Student: A phenylalanine sits on one strand of this site, with leucines and a histidine nearby. The target is a bacterial thioredoxin-like fold domain-containing protein, and the binder is a helical minibinder of 73 residues.

Target: MPRNPQFEGSVHAPEFPRDSVWLNTAKPISIRELEGKIVLLDFWTYCCINCLHVLPELKTLERKYREELVVLGVHSGKFTTEKETASIASAIDRYEIEHPVINDHDFQVWQSCGIRAWPSFTLNNPMGRIVGTHSGEGI

Starting binder: RRRRRRRRDTDRGRRRALRLERLLNRRRPLSPEAARQIMLEVFAILLRRFGGGDDGELRRALERFMAMFDRAA

Predicted structure:
């Protein structure tokens, strides 16, 4: 029996805030320009050990699907120091993150995606719709 | 003093620029079946790593995902 389209996963991914600070990329990234790609948002903060444990898996997936999968880090900093762009840049270098990262210091992306805990992720299909979500505390 | 051994660009900076170009290049759209398979793999890997649920919980989460994907296409 087909499901009603307004069920979970039918929601279009919201655009990133216009004035956001991005790292690891030459220019800000929009959800619209990622249409045609599978998009994974990885919500992390660098003091979060469980968040760091996912990074090797992300590297493997990015290499395997380098043309199909776009990974974007959403750094929603837990502590004041973690909200500073320079501190995030140091963590990016330390953990050799190669995908773009947005500094979500005011939790706008976090709130827009309904995130509740670290680690979390959202997964968008090639049409820009959120089809998979996980927040922190198990399935 | 001139840094003779220093490359004009760092290898890290060059890789980042090339990666961004590839990520932003338009390509022929993924077939629905290919997209489905990749997203299932990604979702299952991340849920198993972080989900902490038993096999039944993982199976139900994957079933919900597949239902949403099949409808949203």
């Amino acid at each position: 029996m087909p499901r009603n389209p307004q069920f979970e996963g039918s929601v279009h991914a919201p655009e990133f805030p216009r004035d956001s600070v991005w790292l690891n990329t030459a220019k800000p990234i929009s959800i619209r320009e990622l249409e045609g790609k599978i998009v994974l948002l990885d919500f992390w903060t660098y003091c979060c050990i469980n968040c760091l444990h996912v990074l090797p898996e992300l590297k493997t997936l990015e290499r395997k699907y380098r043309e199909e999968l776009v990974v974007l880090g959403v750094h929603s900093g837990k502590f004041t120091t973690e909200k500073e762009t320079a501190s995030i840049a140091s963590a990016i270098d330390r953990y050799e993150i190669e995908h773009p990262v947005i500094n979500d210091h005011d939790f706008q992306v976090w709130q827009s995606c309904g995130i509740r805990a670290w680690p979390s992720f959202t997964l968008n299909n090639p049409m820009g719709r959120i089809v998979g979500t996980h927040s922190g505390e198990g399935i | 003093r001139r840094r003779r051994r220093r490359r004009r660009d760092t290898d890290r900076g060059r890789r980042r620029a090339l990666r961004l170009e590839r990520l932003l290049n338009r390509r022929r759209p993924l077939s629905p079946e290919a997209a489905r398979q990749i997203m299932l793999e990604v979702f299952a890997i991340l849920l198993r790593r972080f989900g902490g649920g038993d096999d039944g919980e993982l199976r139900r989460a994957l079933e919900r995902f597949m239902a949403m994907f099949d409808r949203a296409a």

Tutor: That is target F121, which faces the binder's second helix. Every structure and outcome here is computed, with each effect judged by comparing how a model rates the predicted interfaces.

Student: What do R3L and L23K do to the starting binder?

Tutor: Predicted affinity holds level, so the start remains the running best. Position 3 has no steady contact either way. In the first helix, K23 trades leucine's contact with target V70 for contacts with R66 and E67 and hydrogen bonds to the target backbone, apparently an even exchange.

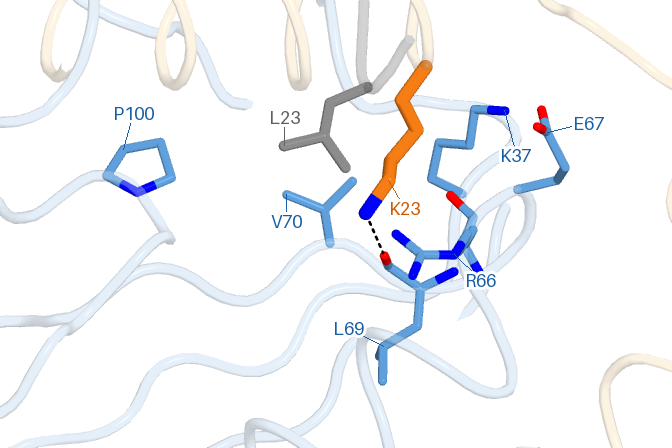
L23K near target K37, R66, E67 and V70, with the old side chain gray, the new one orange and target residues blue. Here and below, any dashes link polar atoms that lie close in one sampled model; the text counts only contacts that most of the models share.

Student: How about A35I, G51N, F65I and A72L?

Tutor: That design is inferior by the score and is dropped. In the third helix, F65 rests on target L123, V131 and G132, while isoleucine finds no steady partner. That loss is a plausible cause, though it is not isolated. I35 keeps alanine's contact with target P126, and positions 51 and 72 only graze the target.

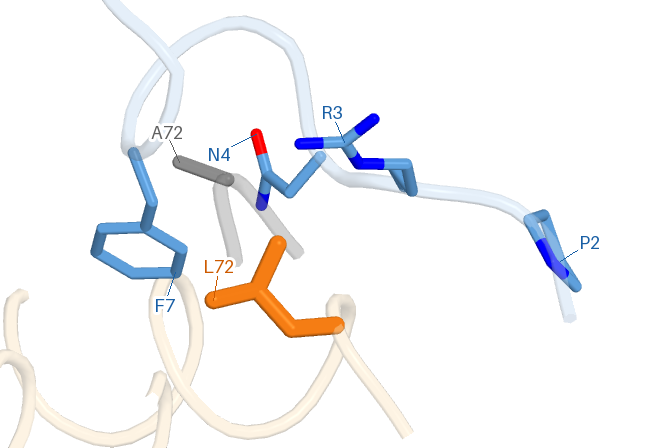
A72L near target P2, R3, N4 and F7, with the old binder laid onto the new pose.

Student: And A35V with L47I?

Tutor: They are predicted to be tolerated, leaving the running best unchanged. V35 still meets target P126. In the second helix, I47 keeps target H134 but loses F121, with no evident net cost.

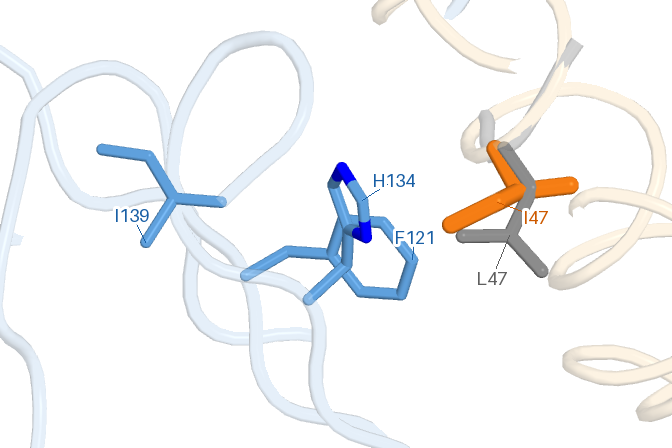
L47I beside target F121, H134 and I139.

Student: What happens with L23I and L47V?

Tutor: Predicted affinity rises, and this becomes the running best. V47 reaches both target F121 and H134 despite being smaller than leucine. I23 leaves target V70 and makes a backbone hydrogen bond to K37. Binder L46 also gains target L58, so the second helix may seat better, but neither edit can claim the credit alone.

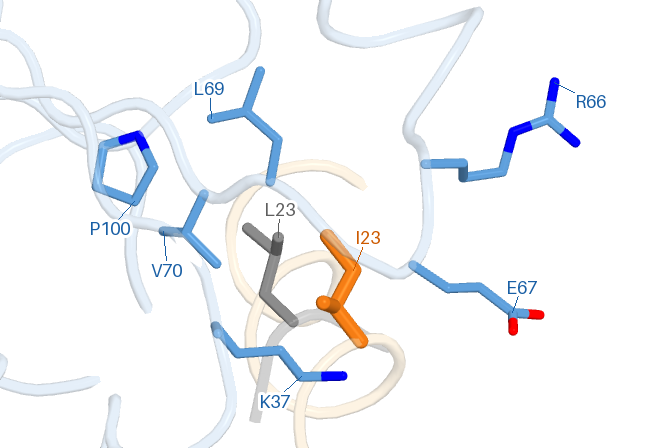
L23I among target K37, R66, E67 and V70.

Student: Building on that, what about R19A and R64F?

Tutor: The binder is less likely to bind, by the model, so neither is kept. R19 only brushes target E62 and E98, and A19 and both versions of position 64 lack steady contacts. Removing positive charge near those glutamates may matter, and binder R16 loses its salt bridge to target D93, but the contacts explain little.

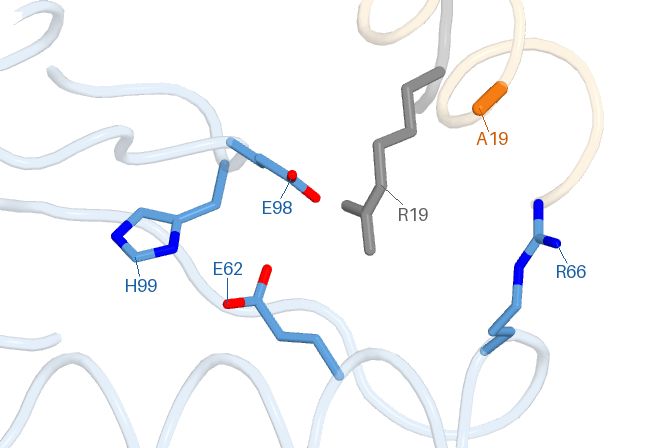
R19A near target E62, R66 and E98.

Student: How do F50I and G51S fare?

Tutor: They are predicted to be advantageous, and both join the running best. I50 retains target P119, F121 and H134 while giving up V54, S120 and G136. S51 has no steady contact. Meanwhile binder E57, in the third helix, gains a hydrogen bond to target H134. Perhaps the smaller side chain lets the helices settle differently around that histidine.

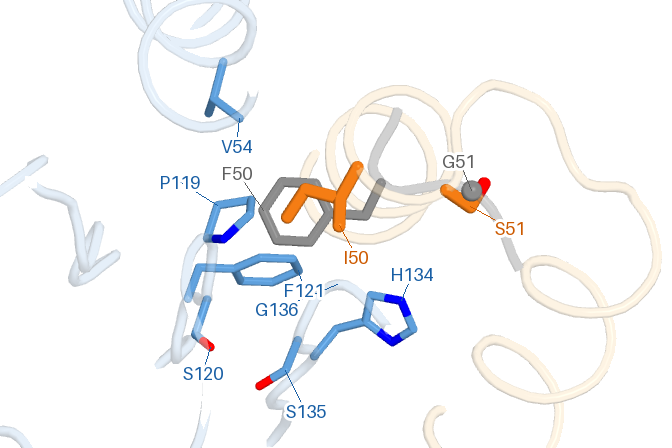
F50I and G51S beside target P119, F121 and H134.

Student: What follows from F43S and A72H?

Tutor: Predicted affinity falls, and the pair is discarded. Binder F43 lies against target F121 and G132. Serine instead hydrogen-bonds to H134, while binder L46 and V47 lose hydrophobic contacts. One polar bond probably cannot replace a buried ring. Position 72 stays marginal with either residue.

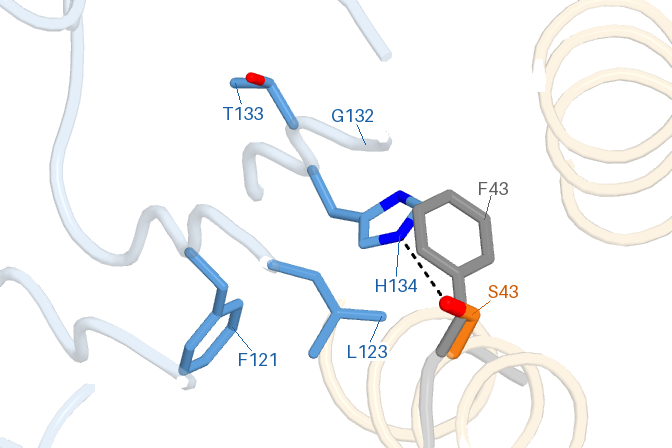
F43S near target F121, G132 and H134.

Student: And R16N with E41D?

Tutor: The score scarcely distinguishes this design from the running best, which stays. N16 loses the salt bridge to target D93 but bonds to the E98 backbone, and binder R12 takes over D93, perhaps compensating. Though shorter than glutamate, D41 preserves the salt bridge to target K64 and the hydrogen bond to Y65.

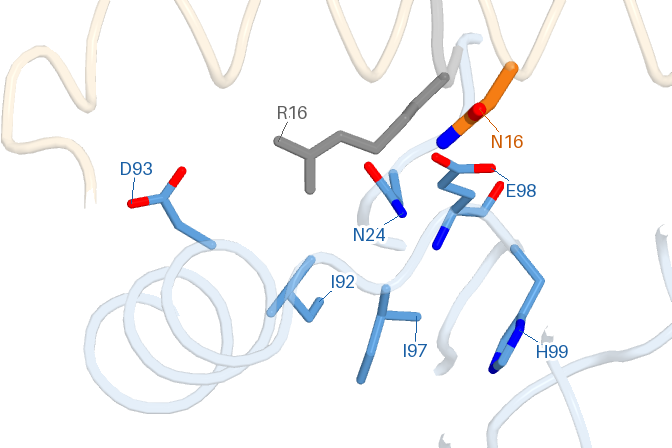
R16N near target N24, D93 and E98.

Student: What about L46Y and I50T?

Tutor: Together they are predicted to be damaging and are not retained. L46 nestles among target L40, L58, L61 and F121. Tyrosine loses L61 but adds hydrogen bonds to target D42 and the S120 backbone. T50 keeps only P119, losing F121 and H134. Burying hydroxyls in this greasy region may cost more than the new bonds repay.

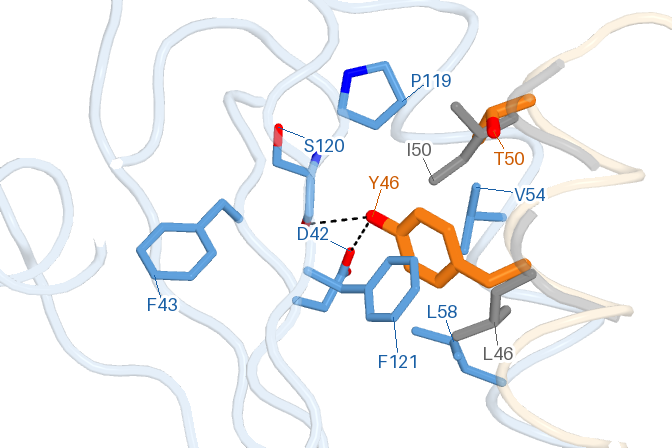
L46Y and I50T among target D42, L58, P119 and F121.

Student: How does the model treat L20T, V42H, V47A and F65V?

Tutor: Predicted affinity falls sharply, and the design is rejected. The model cannot place it reliably, so there are no new contacts to read. Previously L20 met target I29, L34, V70 and P100, V42 met L61, V47 met F121 and H134, and F65 covered the V131 patch. Disturbing hydrophobic contacts on all three helices is probably too much at once.

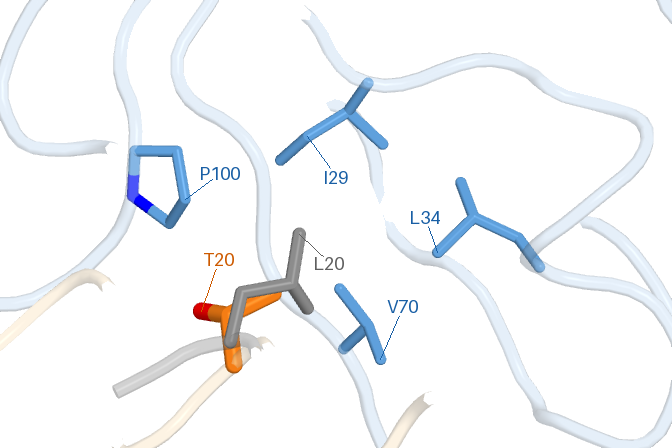
L20T with target I29, L34, V70 and P100.

Student: What about D9M, M39A, V42A and I45T?

Tutor: This design is superior by the score and takes over as the running best. M9 has no steady contact, but the edit removes a negative charge near target D93. A39 keeps target I38 while releasing L123, N125 and P126. A42 still touches target L61, and T45 still touches E57 and L61. Less repulsion or a closer fit of the trimmed helix could explain the gain, though the edits are not separated.

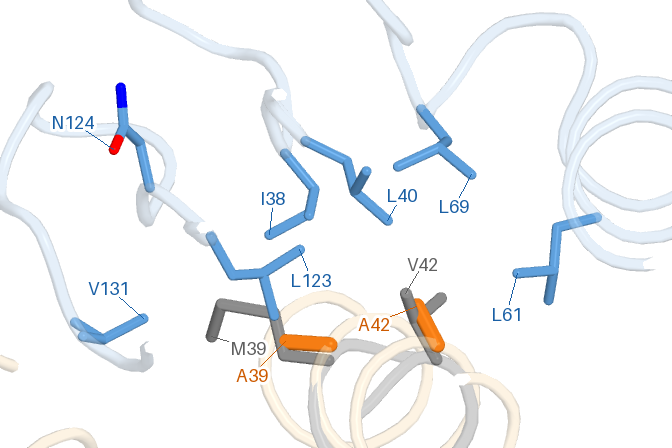
M39A and V42A near target I38, L61 and L123.

Student: From there, what do A35F and S51D do?

Tutor: They make binding less likely, by the model, and are left out. F35 adds target I38 and N125 to its P126 contact, and D51 hydrogen-bonds to H134. However, binder A39 loses target I38, T45 loses L61 and L46 loses V54. The new contacts may nudge the helix out of position.

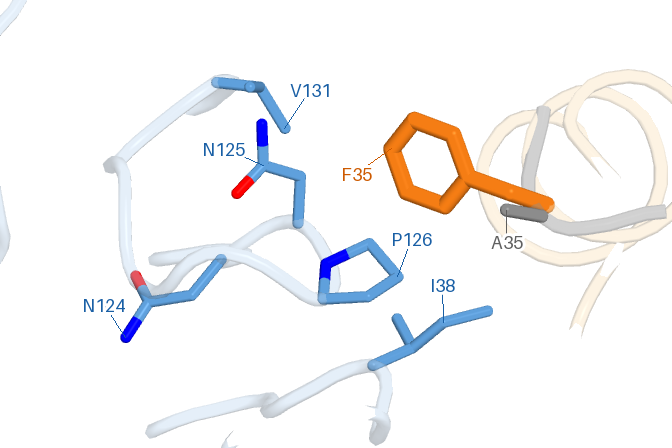
A35F beside target I38, N125 and P126.

Student: And R28E, L46A, R49K and F69I?

Tutor: The set is inferior by the score, so the running best stands. A46 retains only target F121, abandoning L40, V54 and L58 and probably leaving a cavity. K49 lacks arginine's salt bridge to target E57, and I69 loses the ring's contacts with N125 and V131. In the loop, E28 gives up a faint contact with target E67. Several losses could share the blame.

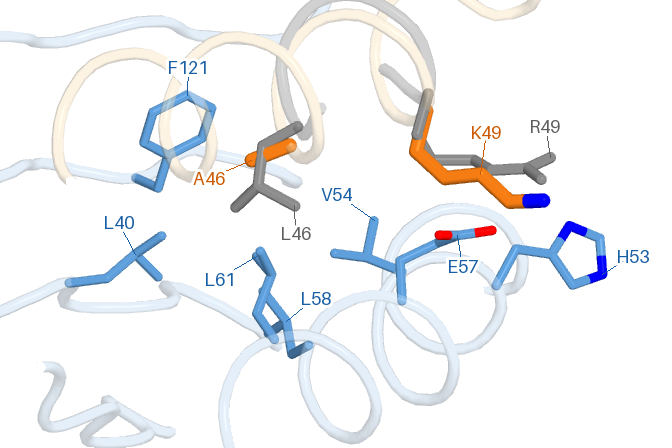
L46A and R49K among target L40, V54, E57, L58 and F121.

Student: What comes of A17P, A35M, A42S and M68I?

Tutor: Predicted affinity is essentially unchanged, and they are not adopted. P17 touches target N24 instead of T25 and A26. S42 keeps target L61, and I68 keeps V131. M35 adds target K37, I38 and E68 without a net benefit, so bulk there is not necessarily harmful.

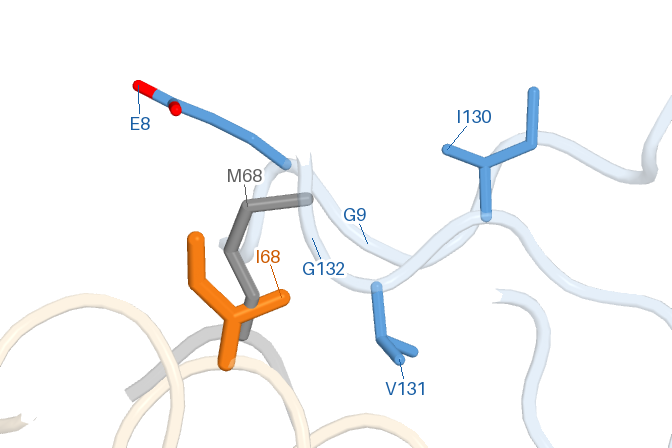
M68I near target I130, V131 and G132.

Student: How about A17L, I23L, F69K and R71G?

Tutor: The combination is predicted to be damaging and is set aside. L17 keeps target T25 and A26, and L23 keeps the backbone bond to K37 while adding V70. The clearer losses are in the third helix, where K69 leaves target N125 and V131, and G71 leaves G9. Both replacements of F69 lose that patch, which suggests the ring helps, although neither comes alone.

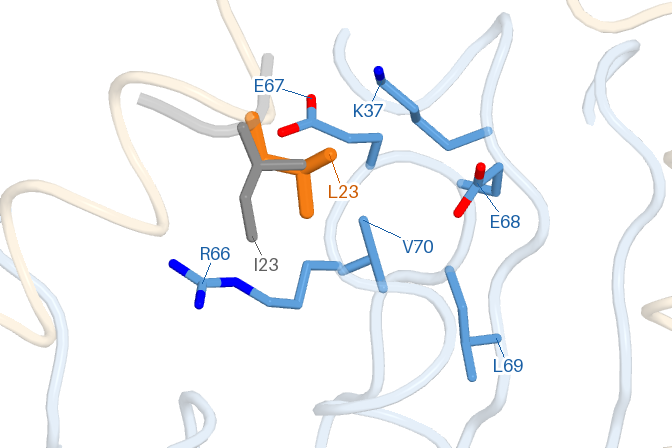
I23L near target K37, E67 and V70.

Student: What about R7E with E41D?

Tutor: By the model, binding is about as likely as before, and the running best stays. Position 7 has no steady contact with either charge. D41 again holds target K64 and Y65, so the acidic group seems to matter more than its reach.

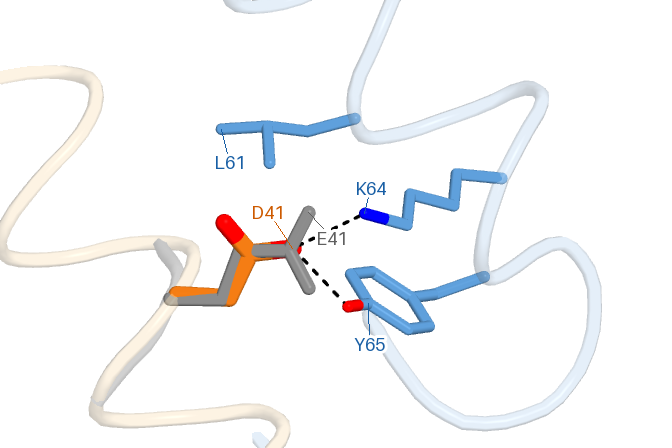
E41D beside target L61, K64 and Y65.

Student: And E21R with E41D?

Tutor: These are predicted to be tolerated, with no gain to carry forward. E21 has no steady contact, whereas R21 forms a salt bridge with target E33 but also approaches the positive K27. The two effects may cancel. D41 keeps its bonds to target K64 and Y65.

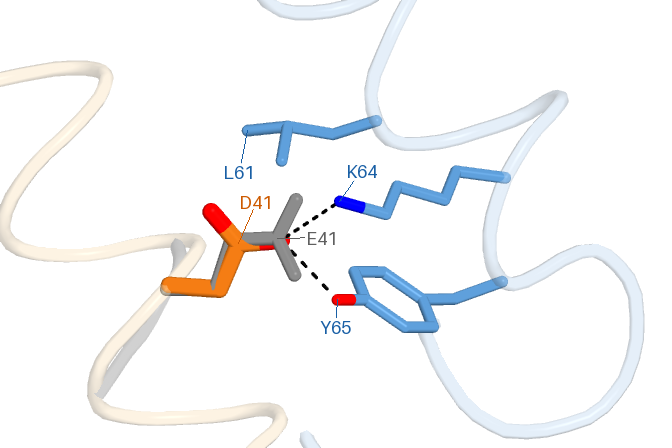
E41D with target K64 and Y65, and L61 nearby.

Student: Which design is best overall?

Tutor: The one carrying D9M, L23I, M39A, V42A, I45T, L47V, F50I and G51S. Its predicted affinity is far above the start's, and its modelled interface is confident.

Final binder: RRRRRRRRMTDRGRRRALRLERILNRRRPLSPEAARQIALEAFATLVRRISGGDDGELRRALERFMAMFDRAA

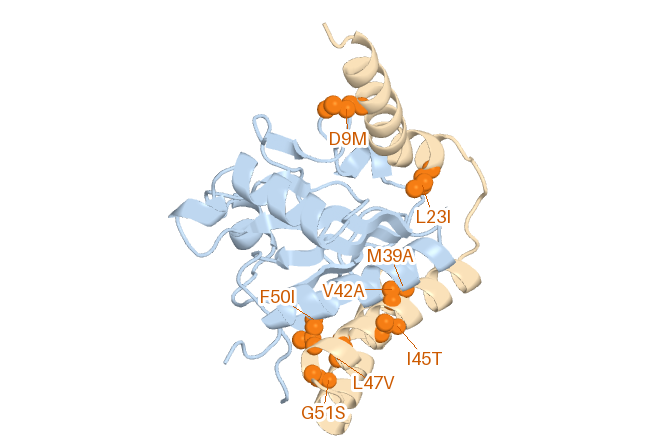
The whole final complex, with the target pale blue, the binder pale orange and side chains that differ from the start shown as orange spheres.

Student: So what does this target want from a binder?

Tutor: The predictions favor a hydrophobic second helix around target F121, with phenylalanine at binder position 43, leucine at 46, and compact branched residues at 47 and 50. Small side chains suit binder positions 39, 42 and 45. On either side, they favor binder L20 against target I29, V70 and P100, and the rings of F65 and F69 against target V131.

At the rim, the favored pattern is either acid at binder position 41 for target K64 and Y65, arginine at 49 for target E57, and no acid close to target D93. Most of these preferences are inferred from combined edits. The predictions discourage shrinking the binder's rings or L46, putting polar groups at 43, 46 or 50, and adding contacts that displace those already in place.